Mutational analysis of a minibinder against a PTS sugar transporter subunit IIA

Target, PTS sugar transporter subunit IIA from Anaerolineae: MLELRDVINENMILLDLKIEKKEEVIEILVDLLGQNEKLTSKALFLKSVYDREELLSTYCGSDIAIPHGISKAVKEPAVCFARTNEISWSGPEEKVHFVFLLAVPDSKNDKDPQHLKLLSSIATLILEEQVREIWERATNKKQILESLELAVKNL

Starting binder, 84 residues: SERRRRLLQDLFDEQTAFYRIILVIEEKEKAVERIIASGGGSEELEAALARIRRQKRRARRFLEAMQRGYFALLEEIDAEGEDD

Backbone model:
């Protein structure tokens, strides 16, 4: 199984981010991916994220959203994490405090689908109740990274 | 359109991810049920079973929402293909 630790590091984690709406956090995290040399075009990747989000909200319950995009502008699989103030995602009932932005290369090779492995890892993580409490109390980025490994092992 | 077909694949992959997770949750559920049935039950195991069943219900609800989105998009693509 693809390990989240292979696609996220401390440079891709933002704690205590203050935002007003979902577009703001998405754009900040796309910029972060660009700064970490994961993208050939921020504009193309951002469009793919908005296209997916517009179709069906990526709110996953438990204060979590997983905006993501499959794009030729992505060099390699990557994930950003943000802990934010509480915002409404795609409606007033969708309260979000934790955001995972997933960047997935647009590969025509369906026999080795990295995006499926990455989505499976994130989905596993979002169902784990104890991990969310760790994210809430974390005081540094290493605690976030350690929690991702623990949640994968517990499944 | 090409854009909509890529989104359709994205939704299909999301559904697949949750199907796989539901299978894992069901395996855990059965393991706990077997321990309880063999006389190893406790308040702690009953609480664990309740948590596992909540996880399964949440995963199923999310999968159902994705399925609705997938079929709605498929219907839009089919309507586009009916142009003369």
């Amino acid at each position: 199984m693809l390990e989240l630790r292979d696609v996220i590091n401390e440079n891709m984690i933002l704690l205590d981010l203050k935002i007003e709406k979902k577009e703001e956090v998405i754009e900040i995290l796309v910029d972060l991916l660009g700064q970490n040399e994961k993208l050939t075009s921020k504009a193309l990747f951002l469009k793919s994220v908005y296209d997916r989000e517009e179709l069906l909200s990526t709110y996953c319950g438990s204060d979590i959203a997983i905006p993501h995009g499959i794009s030729k502008a992505v060099k390699e699989p990557a994930v950003c994490f943000a802990r934010t103030n509480e915002i409404s995602w795609s409606g007033p009932e969708e309260k979000v405090h934790f955001v995972f932005l997933l960047a997935v290369p647009d590969s025509k090779n369906d026999k080795d689908p990295q995006h499926l492995k990455l989505l499976s890892s994130i989905a596993t993580l979002i169902l784990e109740e104890q991990v969310r409490e760790i994210w809430e109390r974390a005081t540094n980025k290493k605690q976030i990274l350690e929690s991702l490994e623990l949640a994968v092992k517990n499944l | 359109s090409e854009r909509r077909r890529r989104l359709l694949q994205d939704l299909f992959d999301e559904q697949t991810a949750f199907y796989r997770i539901i299978l894992v949750i069901e395996e855990k559920e059965k393991a706990v049920e077997r321990i309880i049935a063999s006389g190893g039950g406790s308040e702690e195991l009953e609480a664990a079973l309740a948590r596992i069943r909540r996880q399964k219900r949440r995963a199923r609800r999310f999968l159902e929402a994705m399925q609705r989105g997938y079929f709605a998009l498929l219907e839009e693509i089919d309507a586009e293909g009916e142009d003369d």

The binder lays two helices across the target. Helix 1 runs from a patch around target Asp51, Arg52 and Leu55, past target strand residues His68 and Ile70, to the helical surface spanning target His115 to Ala123. Helix 2 meets target Leu55 and Leu127 and the loops bearing target Cys60 and Glu129. Nothing here is measured: structures and effects on binding are all computed.

In each round, a script mutates the best binder so far, called the parent. Residues belong to the binder unless marked as the target's.

Round 1. The starting design receives p.Asp10Gln and p.Ile21Val, both in helix 1, where Asp10 lies against target Ile70 and Ile21 against target Ser120 and Ala123. The pair improves predicted affinity for the target and is carried forward. Gln10 reaches target Arg52 as well as Ile70, while the smaller Val21 keeps only target Ser120. The longer, neutral side chain at position 10 may fit better, but the effects of the two mutations cannot be separated.

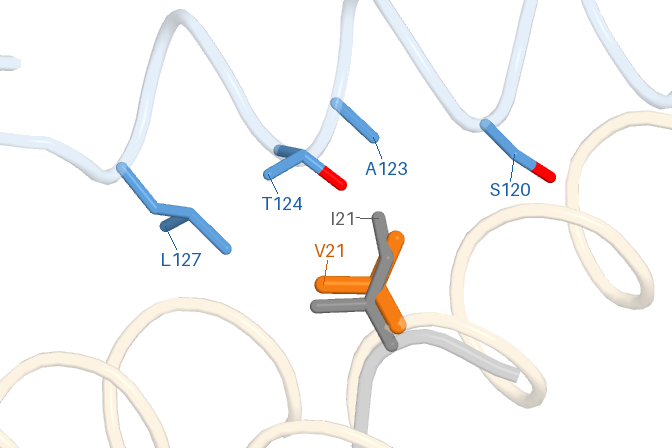
Mutation p.Ile21Val beside target Ser120 and Ala123, with the old side chain in gray, the new one in orange and target residues in blue. Only one of the repeated predictions is pictured each time, with dashes for its possible hydrogen bonds; the text goes by what most predictions agree on, which may be fewer bonds.

Round 2. Mutations p.Phe18Gln and p.Val21Ile alter helix 1 residues that touch target Ala123 and Ser120, respectively. In the model, these changes within the binding region disfavor binding, and the parent stays. Gln18 finds no lasting partner, Ile21 rests on target Ala123, and Ile25 meets target Leu127. The polar links from Asp13, Lys28 and Arg54 disappear. Removing an aromatic ring from a nonpolar patch is a plausible cause, although the return to isoleucine may also contribute.

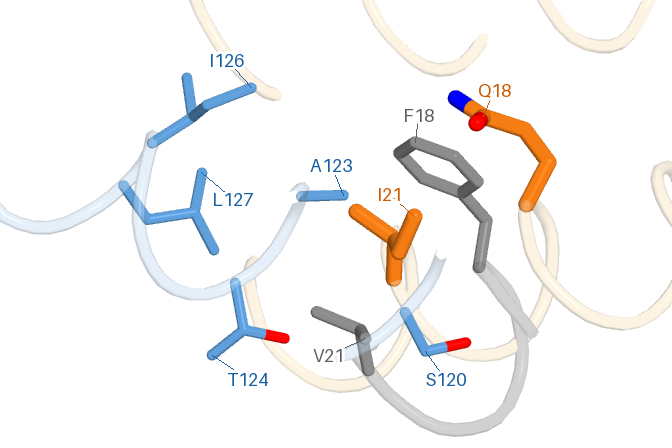
Mutations p.Phe18Gln and p.Val21Ile near target Ser120, Ala123 and Leu127.

Round 3. Helix 1 takes p.Arg3Ser and p.Glu14Lys. Arg3 forms a salt bridge with target Asp51 but sits near the positive target Lys47. Glu14 forms a salt bridge with target Arg52, hydrogen-bonds to target His68 and touches target Leu119. The predicted result is a large setback, and the pair is dropped. The model cannot place the variant reliably, so no new contacts can be assigned. Lys14 would put a positive charge beside target Arg52, probably turning attraction into repulsion, while the role of Ser3 is unresolved.

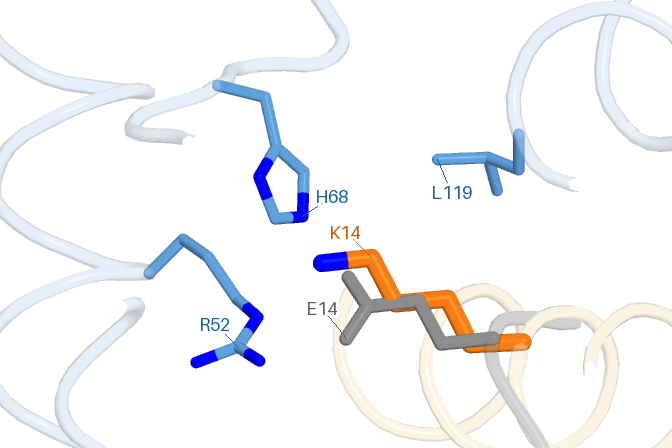
Mutation p.Glu14Lys, overlaid on the parent's pose, with target Arg52, His68 and Leu119.

Round 4. Mutations p.Leu11Tyr and p.Phe18Tyr replace helix 1 side chains resting on target Leu55 and Ala123, respectively. For the binder carrying both, computed association is disfavored relative to the parent, which is kept. Tyr11 trades target Leu55 for target Arg52 and Leu56, and Tyr18 stays on target Ala123. Ala59 gains target Leu127, but Gln10 loses target Arg52 and Asp13 loses target His115. The larger, more polar side chains may shift helix 1 slightly out of position.

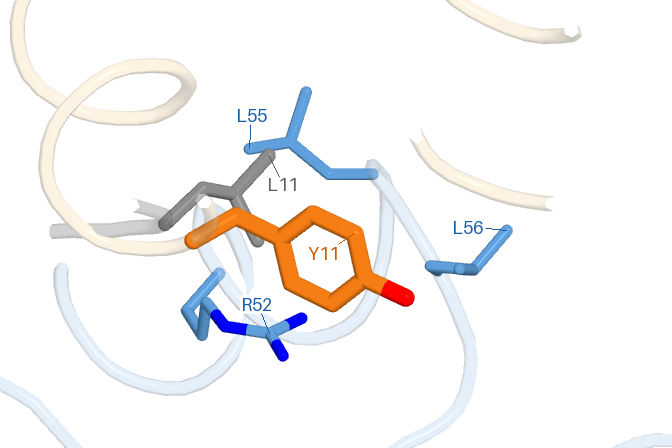
Mutation p.Leu11Tyr among target Arg52, Leu55 and Leu56.

Round 5. This round pairs p.Glu14Pro with p.Ile25Val in helix 1. Glu14 engages target Arg52, His68 and Leu119, whereas Ile25 only grazes target Leu127. With both applied, binding is expected to be greatly reduced, and neither is retained. No dependable bound arrangement emerges. Proline removes the carboxylate and tends to break helices, so it seems a likelier cause than the modest trimming at position 25.

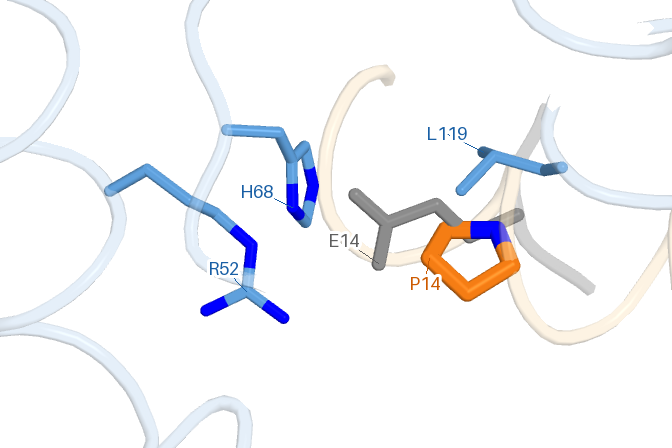
Mutation p.Glu14Pro facing target Arg52, His68 and Leu119.

Round 6. The single mutation p.Phe62Trp enlarges a helix 2 ring that sits against target Cys60. It improves modelled affinity, and the variant becomes the parent. Trp62 keeps that contact, extends to target Ala123, Ile126 and Leu127, and hydrogen-bonds to the backbone of target Cys60. Arg58 also gains a hydrogen bond to the backbone of target Gly61. The indole appears to suit this junction because its broad face covers nonpolar helix residues, while its NH offers the loop a donor that phenylalanine lacks.

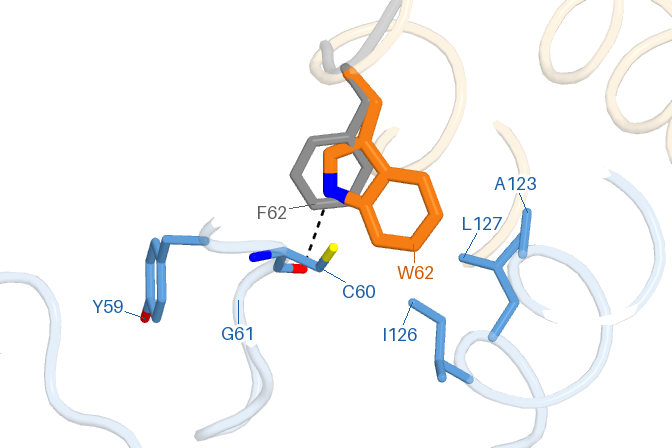
Mutation p.Phe62Trp with target Cys60, Ala123, Ile126 and Leu127.

Round 7. Mutations p.Glu14Lys and p.Arg58His affect one helix each. Glu14 bonds to target Arg52 and His68. Arg58, in helix 2, lies on target Leu127 and hydrogen-bonds to target Ser62 and the backbone of target Cys60, Gly61 and Ile126. Together, the changes are predicted to disfavor binding strongly, so the parent stands. The variant's position on the target is uncertain. The charge reversal shared with round 3 is a likely cause, though the shorter His58 may add to it.

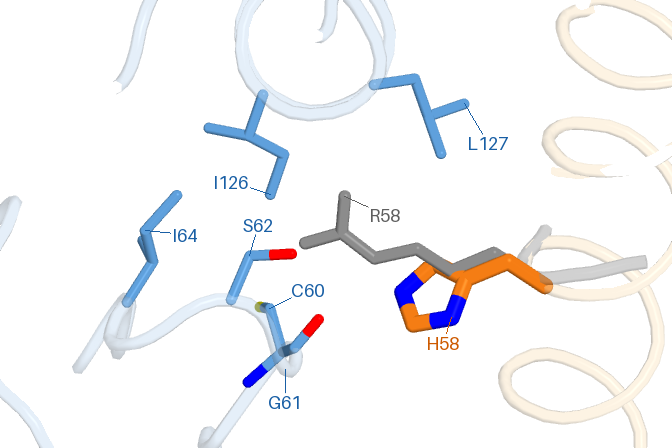
Mutation p.Arg58His, overlaid on the parent's pose, with target Cys60, Gly61, Ser62, Ile126 and Leu127.

Round 8. The parent receives p.Val24Glu in helix 1 and p.Leu73Met in helix 2. Val24 brushes target Asn154, and Leu73 contacts target Leu55. The computed result is a neutral change, which is not adopted. Glu24 has no stable contact, and Met73 stays on target Leu55. Ala17 and Ala59 pick up target Leu116 and Leu127, respectively, while Arg58 loses its bonds to the backbone of target Cys60 and Gly61. Position 24 seems peripheral, and methionine apparently fills the nonpolar role of leucine.

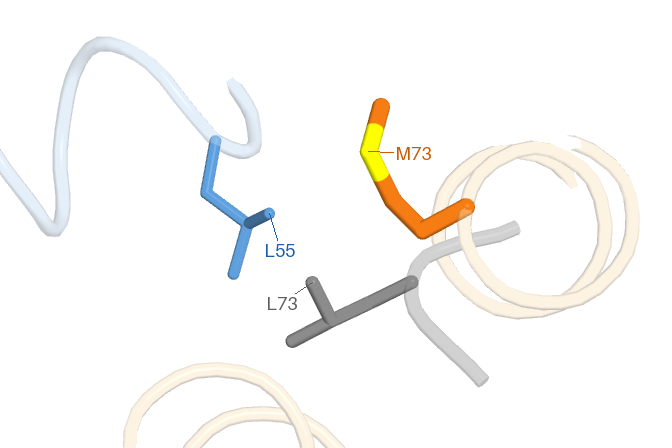
Mutation p.Leu73Met next to target Leu55.

Round 9. Mutations p.Asp13Glu and p.Arg20Asn fall in helix 1. Asp13 hydrogen-bonds to target His115 and touches target Leu116, which Arg20 only skims. For this binder, predicted association is on par with the parent, which remains in place. Glu13 keeps the hydrogen bond and lies against target His115, Asn20 makes no persistent contact, and Ala17 gains target Leu116. Either acid seems able to reach the histidine, and Arg20 probably contributes little.

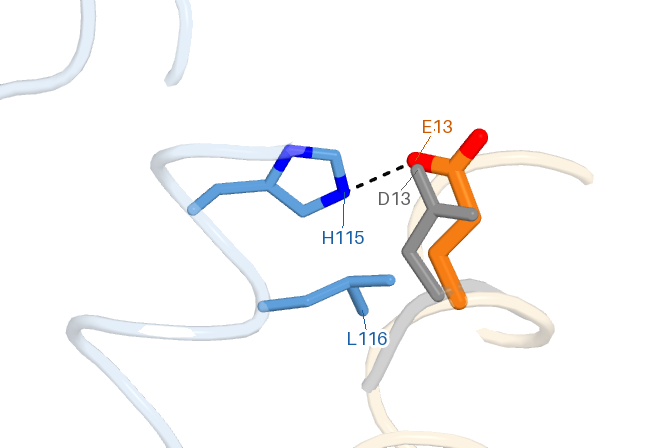
Mutation p.Asp13Glu beside target His115 and Leu116.

Round 10. Mutation p.Thr16Gln changes a helix 1 residue in marginal contact with target Leu116. With it applied, binding is expected to be maintained, and the parent is unchanged. Gln16 does not settle on any target residue, which suggests that the original contact matters little.

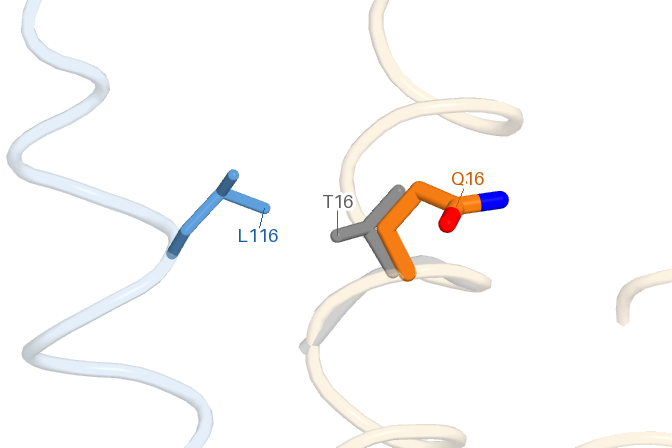
Mutation p.Thr16Gln near target Leu116.

Round 11. Mutation p.Leu11Lys replaces the helix 1 leucine that leans on target Leu55. It sharply weakens predicted affinity and is discarded. The model yields no trustworthy complex. Because the mutation is made alone, the loss traces to position 11, probably reflecting the cost of burying a charge against a leucine and close to the positive target Arg52.

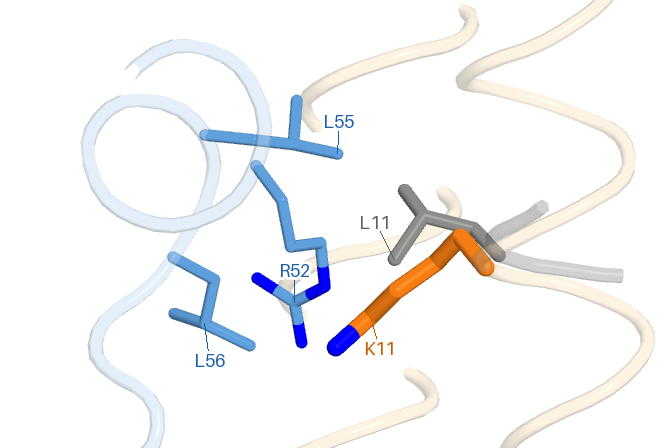
Mutation p.Leu11Lys with target Arg52, Leu55 and Leu56.

Round 12. Mutation p.Glu14Ala shortens the helix 1 side chain that bonds to target Arg52 and His68. This change within the binding region strongly disfavors modelled binding and is not kept. The binding mode cannot be assigned with confidence. Alanine suits helices and adds neither charge nor bulk, so the missing glutamate interactions are the likely cause. Their absence could also account for rounds 3, 5 and 7, even without repulsion or helix distortion.

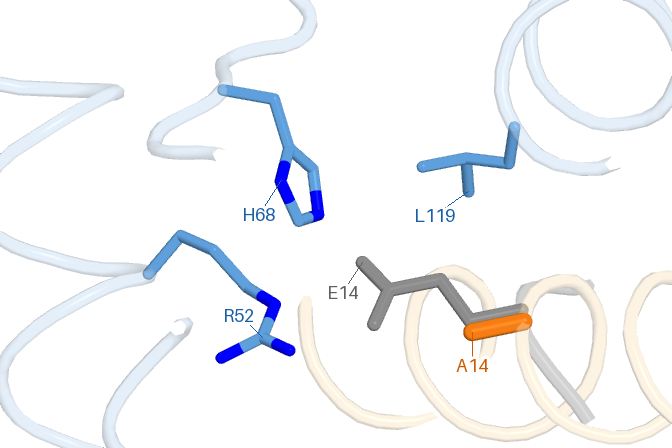
Mutation p.Glu14Ala opposite target Arg52, His68 and Leu119.

Round 13. Helix 2 takes p.Gln55Ile and p.Arg58His. Gln55 touches target Leu127 and hydrogen-bonds to its backbone, while Arg58 links the target Cys60 to Ser62 loop with target Ile126 and Leu127. The prediction is a setback, and the parent stays. Ile55 still touches target Leu127, but its side chain cannot hydrogen-bond. His58 bonds only to the backbone of target Cys60 and rests on target Gly61. Lost hydrogen bonds probably explain the decline, although the share of each mutation is unknown.

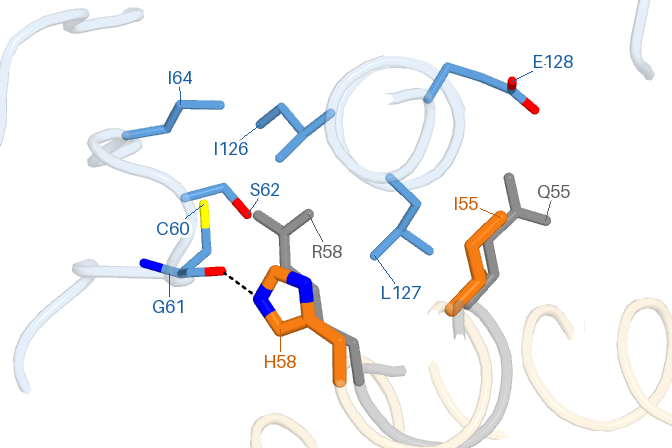
Mutations p.Gln55Ile and p.Arg58His with target Cys60, Gly61, Ser62, Ile126 and Leu127.

Round 14. This round combines p.Glu14Arg and p.Arg58Gln. In the parent, Glu14 pairs with target Arg52 and His68, and Arg58 bonds to target Ser62 and nearby backbone. For the binder carrying both, computed association is heavily disfavored relative to the parent, and the pair is rejected. No reliable placement is found. The loss of Glu14 is probably sufficient, so the round says little about Gln58.

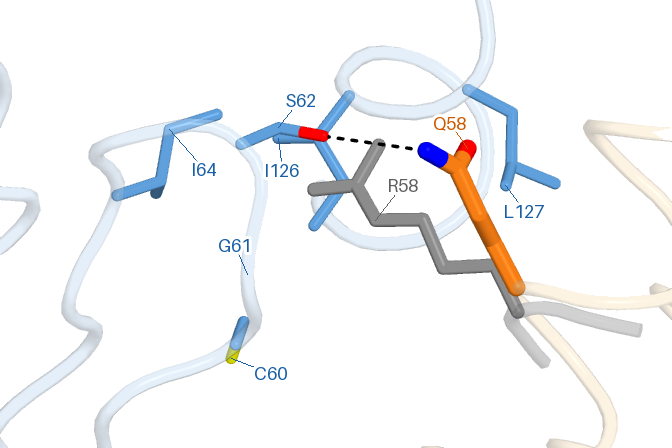
Mutation p.Arg58Gln near target Cys60, Gly61, Ser62, Ile126 and Leu127.

Round 15. Mutations p.Asp13Pro and p.Glu14Ile replace adjacent helix 1 acids, the first contacting target His115 and Leu116 and the second target Arg52 and His68. With both applied, predicted binding is greatly reduced, and the parent is retained. The modelled complex is too uncertain to interpret. Isoleucine cannot reproduce the polar bonds of glutamate, which likely explains the result, and proline may also distort the helix.

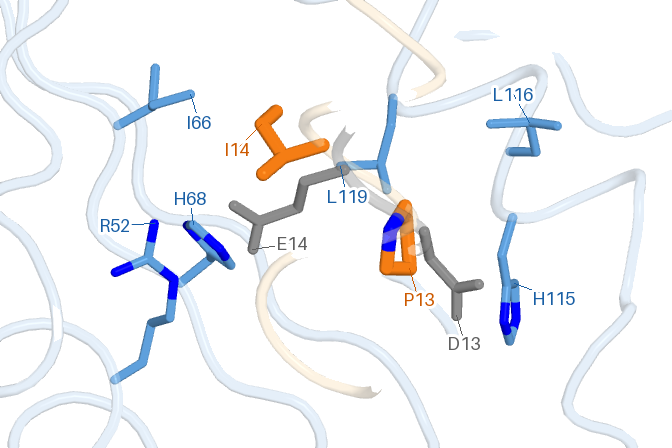
Mutations p.Asp13Pro and p.Glu14Ile with target Arg52, His68, His115 and Leu116.

Round 16. The parent receives p.Arg3Leu in helix 1 and p.Met66Val in helix 2. Arg3 forms a salt bridge with target Asp51 close to target Lys47, and Met66 just reaches target Leu56. The pair greatly improves predicted affinity and is carried forward. Leu3 lies against target Asp51, and Val66 sits on target Leu56. Leu7 gains target Leu55, Leu11 gains target Arg52, and target Leu116 now meets Ala17 instead of Asp13. Relief of repulsion from target Lys47 and a closer fit at position 66 may outweigh the lost salt bridge, but neither mutation is tested alone.

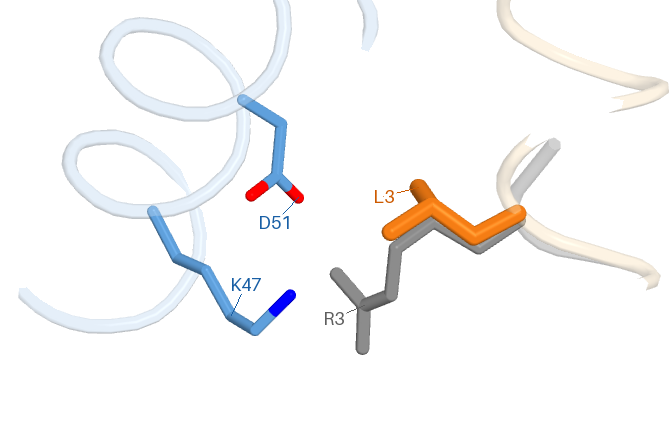
Mutation p.Arg3Leu beside target Lys47 and Asp51.

Round 17. Mutations p.Gln10Glu and p.Arg58Trp alter helix 1 and helix 2, respectively. Gln10 touches target Arg52 and Ile70, while Arg58 lies on target Leu127 and hydrogen-bonds to target Ser62 and the backbone of target Ile126. These interface changes disfavor computed binding and are not adopted. Glu10 keeps only target Ile70, as the original aspartate does. Trp58 bonds to the backbone of target Cys60 and touches target Gly61, Ser62, Leu127 and Arg132. Meanwhile, Leu11 loses target Arg52, and Ala17 loses target Leu119 and Ser120. The bulky ring may displace the binder, or an acid may suit position 10 less well.

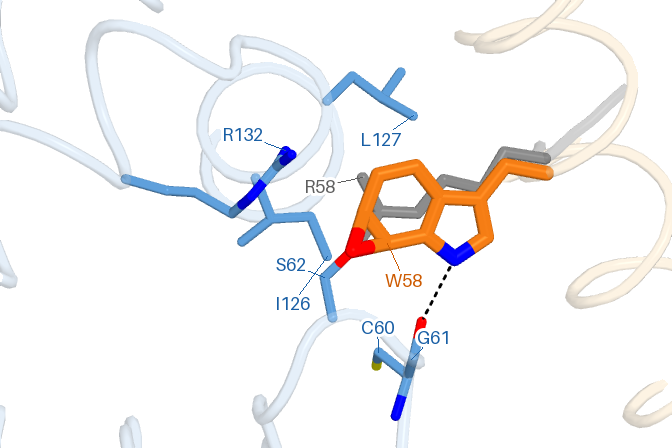
Mutation p.Arg58Trp among target Cys60, Gly61, Ser62, Leu127 and Arg132.

The best design overall comes from round 16 and is predicted to bind far better than the start. It carries p.Arg3Leu, p.Asp10Gln, p.Ile21Val, p.Phe62Trp and p.Met66Val.

Final binder: SELRRRLLQQLFDEQTAFYRVILVIEEKEKAVERIIASGGGSEELEAALARIRRQKRRARRWLEAVQRGYFALLEEIDAEGEDD

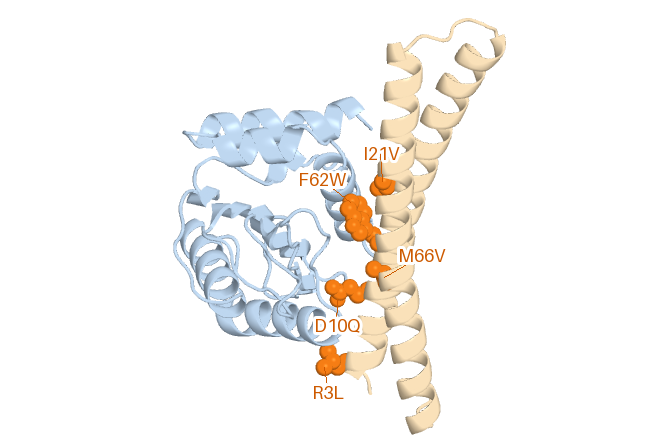
The whole final complex, with the target in pale blue, the binder in pale orange and side chains that differ from the start as orange spheres.

Against this target, the predictions most clearly favor a glutamate at binder position 14 to engage target Arg52 and His68, a nonpolar leucine at 11 against target Leu55, and a tryptophan at 62 to span target Cys60 and the surface around target Ile126. Evidence from paired mutations is less direct. It favors long hydrogen-bond donors, Gln55 and Arg58, facing exposed target backbone, along with Phe18 on target Ala123, a neutral Gln10, and aliphatic Leu3, Val21 and Val66. Positions 16, 20 and 24 tolerate the substitutions tried, as do 13 and 73 when their chemistry is conserved. Above all, the predictions argue against replacing Glu14 or placing a positive charge at 11. More tentatively, they disfavor tyrosines at 11 and 18 together, a ring in place of Arg58, and a positive side chain near target Lys47.